Scientist: The target is an HPr domain-containing protein from Paenibacillaceae.

Target sequence: MRVHQFTVQSNLDRAHLLRIANEASRFASDIRVSFGPDTNRREVDVKSLLGMMLTIIPANTEICLTTRGKDELEALEYVQSLFEQIIIAPSM

Starting minibinder: VNEAIREATRKAYLKYLEYVEENLGPGVRAEFEREVKRVKREAKSAEEYAARFKALLDQYLLRILAQ

All structures and binding changes here come from computational predictions for each variant, not from measurements.

The first mutant is K15→I, in the binder's first helix, where the lysine only grazes target R14 and L54. Is that positive, negative or null for affinity?

Colleague: Positive, by a large predicted margin, so this mutant becomes the parent, the design that further mutations are made on and compared with. I15 settles against target L54. A branched hydrocarbon probably suits that leucine better than a flexible, charged lysine, which may also be repelled by target R14.

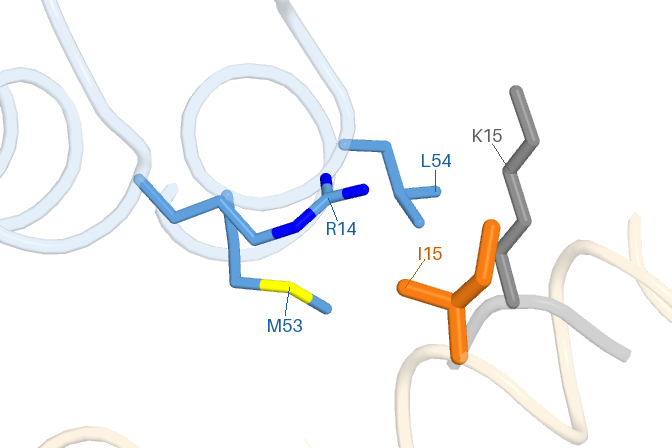
Binder K15→I beside target R14, M53 and L54, with the old side chain in gray, the new one in orange and target residues in blue. In every panel, a dashed line is a polar contact in that particular model; the description keeps to bonds found in a majority of the models.

Scientist: Binder L62, in the third helix, rests on target L49. If the binder carried L62→W, would binding get stronger?

Colleague: No, it is predicted to weaken sharply, so L62 stays. The mutant has no reliable placement on the target. The indole may be too bulky here, but there are no dependable contacts to confirm that.

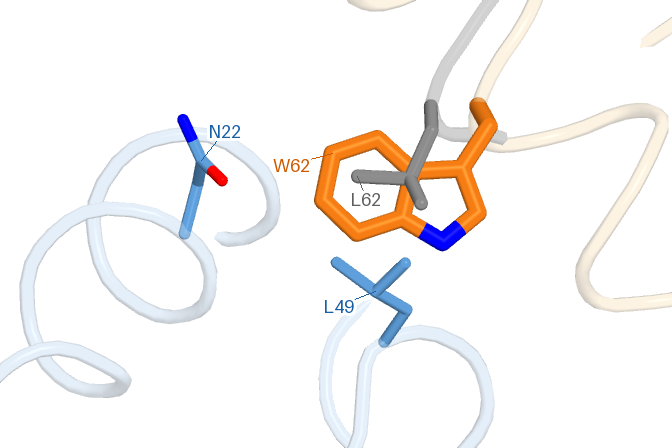
Binder L62→W with target N22 and L49.

Scientist: Does pairing Y16→M with L57→A tend to improve or spoil binding? Binder Y16, in the first helix, lies against target L50 and M53, while L57, in the third, just brushes target L50.

Colleague: It improves predicted binding, and both mutations join the parent. M16 keeps the tyrosine's partners, and A57 sits against target L50. Binder F53 and K54 now reach that leucine too, and binder I15 gains target M53. Slimmer side chains may let the helices settle closer, though neither mutation can be credited alone.

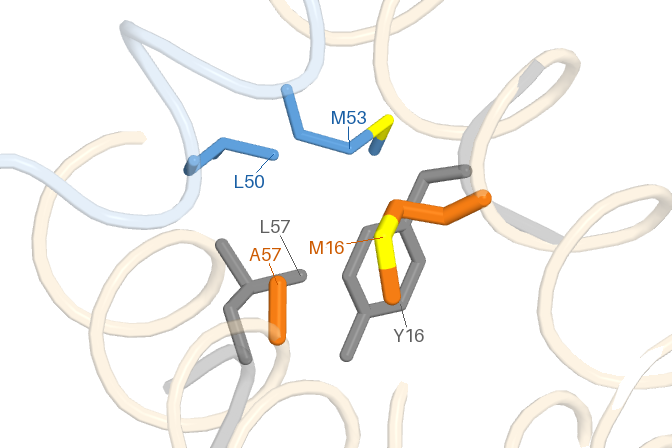
Binder Y16→M and L57→A with target L50 and M53.

Scientist: Staying with that alanine against target L50, how would you rate A57→Y for affinity?

Colleague: Strongly negative in the prediction, so the parent keeps A57. The tyrosine still touches target L50, but binder F53 and K54 lose it, and binder A12 loses target L54. The large ring seems to prop the surfaces apart.

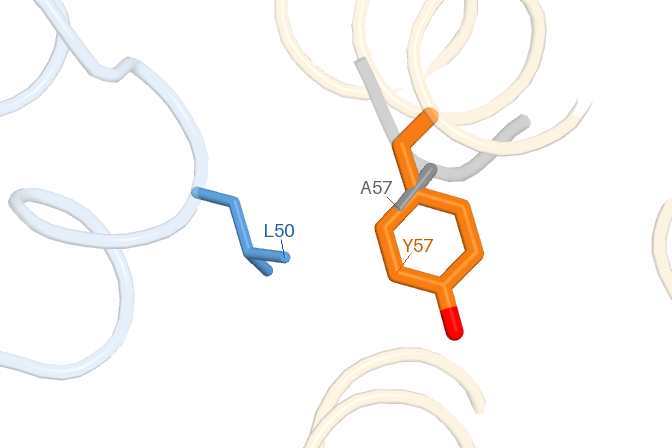
Binder A57→Y with target L50.

Scientist: Binder I15 now contacts target R14, M53 and L54. Would I15→Y strengthen binding?

Colleague: No, modelled binding is much weaker, and I15 is retained. Of those target residues, the tyrosine holds only L54. A long, flat ring probably fits this spot less well than compact isoleucine.

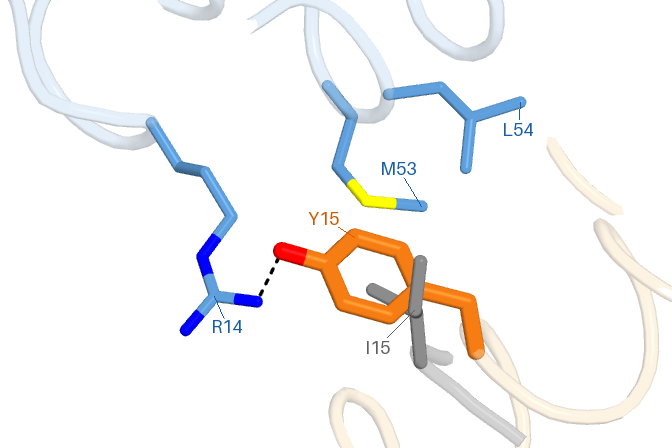
Binder I15→Y with target R14, M53 and L54.

Scientist: V1, in the loop at the binder's N terminus, has no lasting contact with the target. Does V1→Q help or hurt?

Colleague: It helps predicted binding, and Q1 is carried into the parent. The glutamine makes no lasting contact either, so the contacts don't explain the gain.

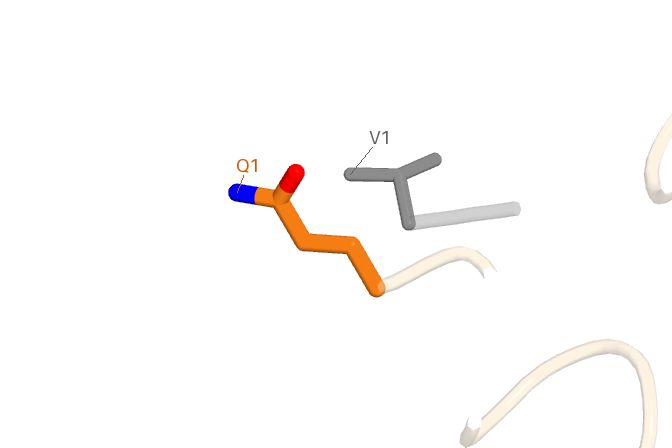
Binder V1→Q, with no target residue near enough to draw.

Scientist: Binder L65, late in the third helix, nestles against target L18, R19 and N22. Is L65→Y positive, negative or null?

Colleague: Very negative for predicted affinity, and the parent is unchanged. No trustworthy bound arrangement emerges. Perhaps the rigid ring cannot fit where leucine does.

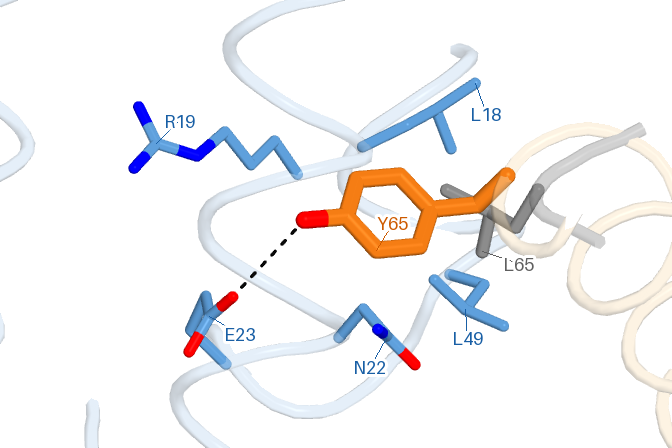
Binder L65→Y with target L18, R19, N22, E23 and L49.

Scientist: Q59 is in the same binder helix but doesn't steadily touch the target. Would the binder hold more tightly with Q59→E?

Colleague: No, binding is expected to stay about the same, so Q59 remains. The glutamate doesn't engage the target either, which is probably why the added charge matters little.

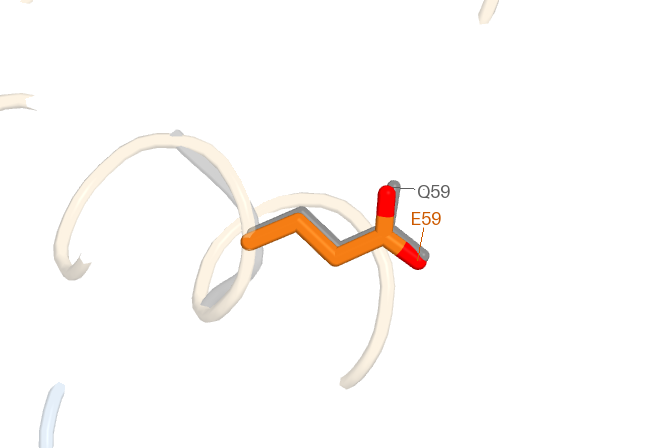
Binder Q59→E, with no target residue close enough to show.

Scientist: Back at binder L65 and its target partners L18, R19 and N22, does L65→F improve binding or spoil it?

Colleague: It spoils predicted binding badly, and the leucine stays. Phenylalanine touches the same residues, so the contacts alone don't account for the loss. Since it lacks tyrosine's hydroxyl and also fares poorly, the ring's size or shape is the likelier trouble.

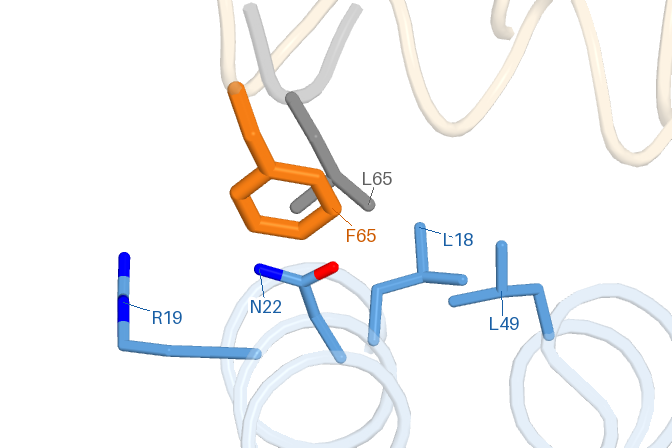
Binder L65→F with target L18, R19, N22 and L49.

Scientist: Binder L61, in the third helix, sits among target L18, L49, L50 and M53. How does L61→F rate?

Colleague: Heavily negative for computed affinity, so L61 is kept. The binder's position becomes uncertain. My inference is that leucine already fills this hydrophobic hollow, leaving no room for a ring.

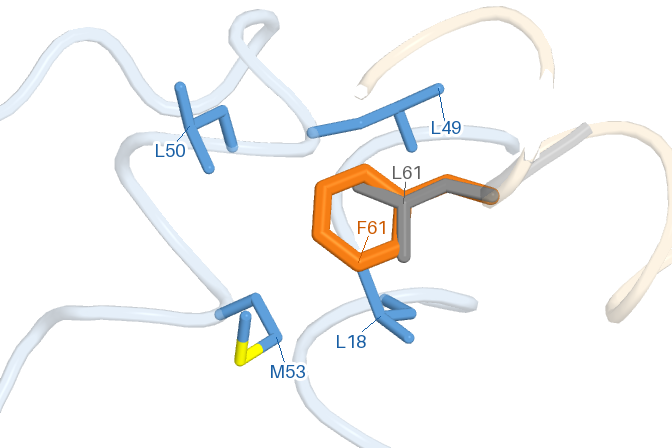
Binder L61→F with target L18, L49, L50 and M53.

Scientist: Suppose the binder carried both V36→A and K54→E. V36, in its second helix, has no stable target contact, and K54, in its third, leans on target L50. Would binding get stronger?

Colleague: No, it is predicted to be about level, and neither mutation is adopted. A36 stays out of the interface. E54 still leans on target L50 and adds a hydrogen bond to target S48. That bond may only repay the cost of shedding water, though the paired mutations hide their separate effects.

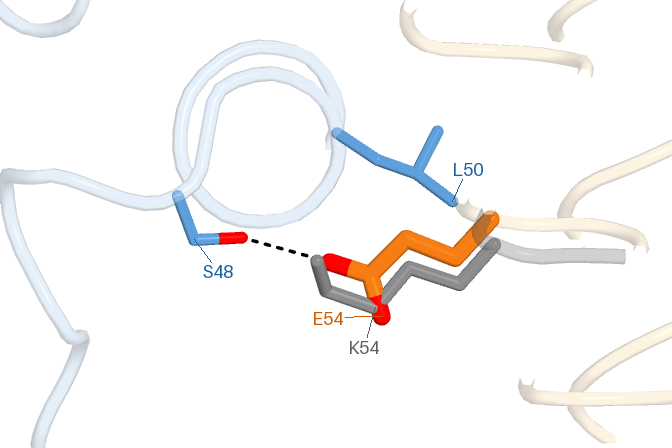
Binder K54→E with target S48 and L50.

Scientist: Binder E7, in the first helix, and E47, in the third, both lack persistent target contacts. Do E7→K and E47→D together help or harm binding?

Colleague: They seem to do neither in the prediction, so the parent stands. Neither new residue engages the target, and both presumably face solvent.

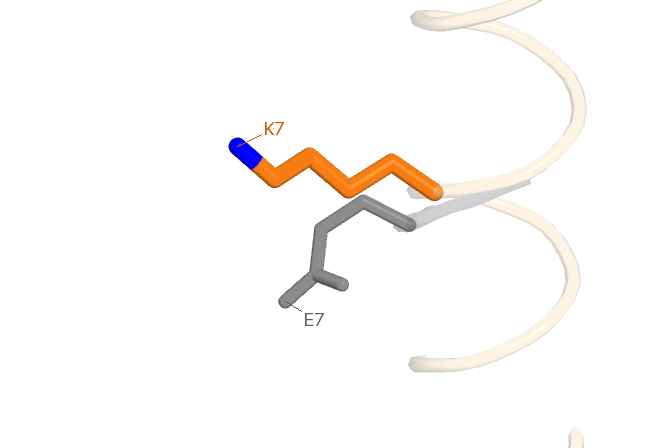
Binder E7→K, with no target residue within drawing range.

Scientist: Binder D58, in the third helix, touches target L49 and hydrogen-bonds to the backbone of target L50. What is your rating for D58→Y?

Colleague: Negative, with a large predicted loss, so D58 stays. The complex has no dependable geometry. Tyrosine probably cannot reproduce the short carboxylate's hydrogen bond, and its bulk may crowd the site as well.

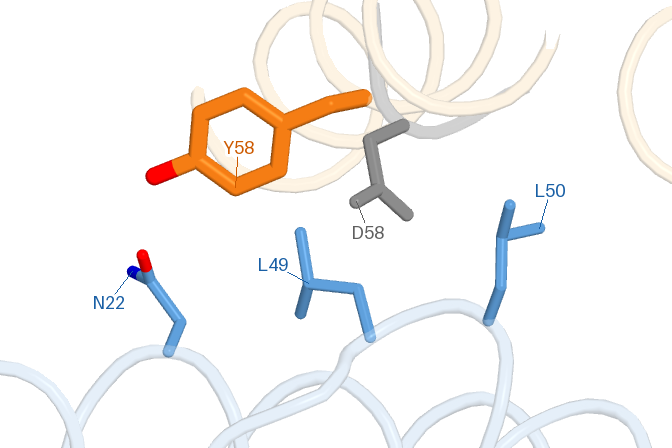
Binder D58→Y with target N22, L49 and L50.

Scientist: The parent still has K54 against target L50. Would K54→M tighten binding?

Colleague: No, it is expected to weaken instead, and the lysine remains. Methionine also rests on target L50, so the contacts offer no clear cause. With glutamate tolerated in the double mutant, this may be a partly exposed position that prefers a charged tip.

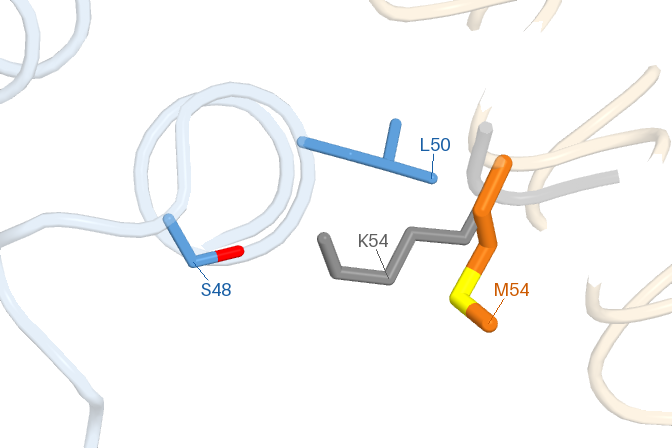
Binder K54→M with target S48 and L50.

Scientist: Does D58→I tend to improve or spoil binding? It replaces the aspartate that meets target L49 and bonds to the backbone of target L50.

Colleague: It spoils modelled binding and is left out. Isoleucine cannot make the hydrogen bond and only skims target L49. Binder L65 picks up target L49, but binder F53 loses target L50. Both replacements at 58 suggest that the polar link helps position the helix.

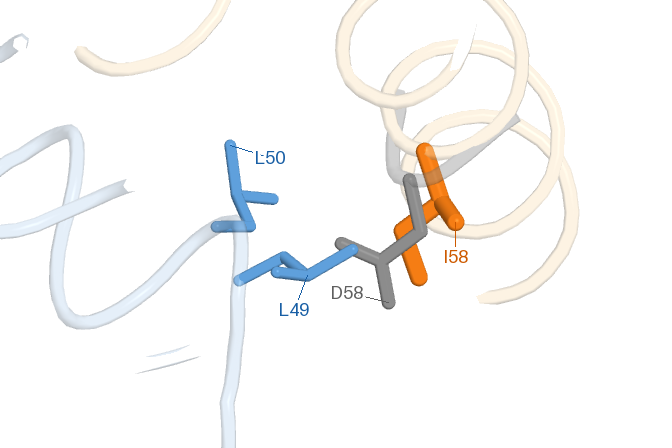
Binder D58→I with target L49 and L50.

Scientist: I15→Y comes up again, now on the parent with Q1, where the isoleucine still meets target R14, M53 and L54. Positive, negative or null?

Colleague: Strongly negative again for predicted affinity, so I15 stays. This time tyrosine reaches target R14 as well as L54. Target M53 is missed in both cases, suggesting that isoleucine's fit against that methionine matters.

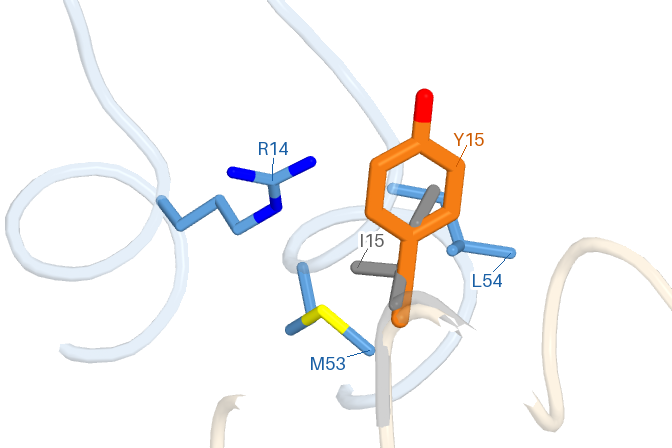
Binder I15→Y alongside target R14, M53 and L54.

Scientist: Would binding get stronger with L65→Q, replacing the binder leucine that spans target L18, R19 and N22?

Colleague: No, it is computed to be far weaker, and L65 is retained. Glutamine keeps only target L18, and binder D58 loses its contact with target L49. Taken with the aromatic mutants, this suggests that the site needs both leucine's shape and its nonpolar character.

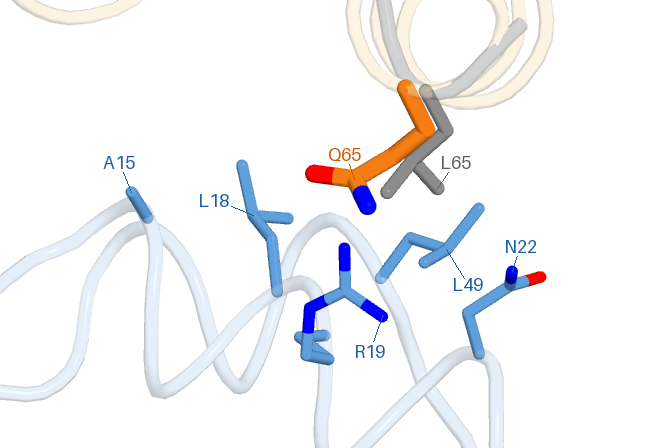
Binder L65→Q with target A15, L18, R19, N22 and L49.

Scientist: Binder A12, in the first helix, lies against target L54. Can you tell me whether A12→K tends to improve or spoil binding?

Colleague: It seems to do neither, according to the prediction, so the parent keeps A12. Lysine maintains the contact with target L54, probably through its hydrocarbon stem while the charge points toward water.

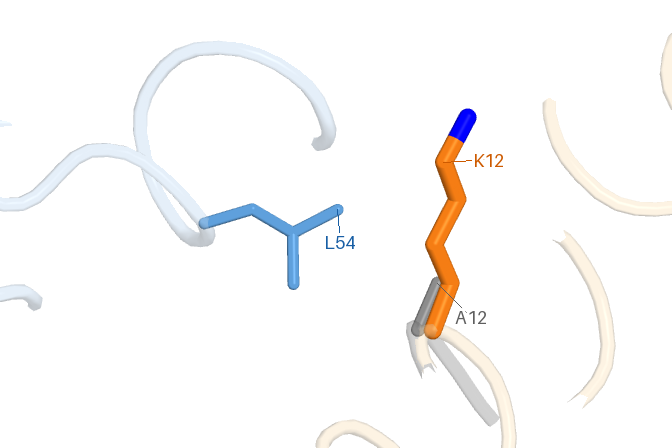
Binder A12→K with target L54.

Scientist: Which design ranks best overall?

Colleague: The one carrying V1→Q, K15→I, Y16→M and L57→A. Its predicted binding is far better than the starting design's, and its interface is modelled with confidence.

Its sequence is: QNEAIREATRKAYLIMLEYVEENLGPGVRAEFEREVKRVKREAKSAEEYAARFKALADQYLLRILAQ

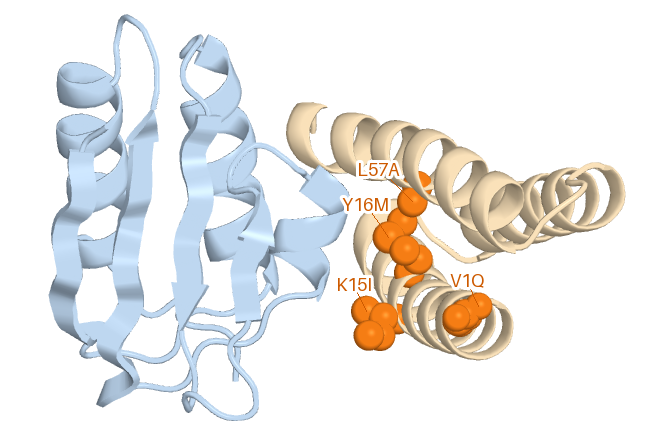
The whole final complex, with the target in pale blue, the binder in pale orange and side chains that differ from the start as orange spheres.

Scientist: What does this target want from a binder?

Colleague: The predictions favor closely fitting aliphatic side chains over the hydrophobic patch of target L18, L49, L50, M53 and L54. On the binder's third helix, that means leucines at 61, 62 and 65, along with aspartate at 58 to hydrogen-bond to the backbone of target L50. On its first helix, they favor isoleucine at 15, with binder A12 and Y19 adding contacts.

Around target L50, they favor binder M16 and a small A57 as a pair, which appears to let binder F53 and K54 close in. Position 54 seems to prefer a charged end, and position 12 tolerates lysine. Mutations away from the interface make little predicted difference, apart from the unexplained benefit of Q1.

The things to avoid in the binder are aromatic replacements at 15, 57, 58, 61, 62 and 65, polar glutamine at 65, and nonpolar substitutes at 54 or 58. Although the patch is hydrophobic, predicted binding appears to depend more on fit than on added bulk.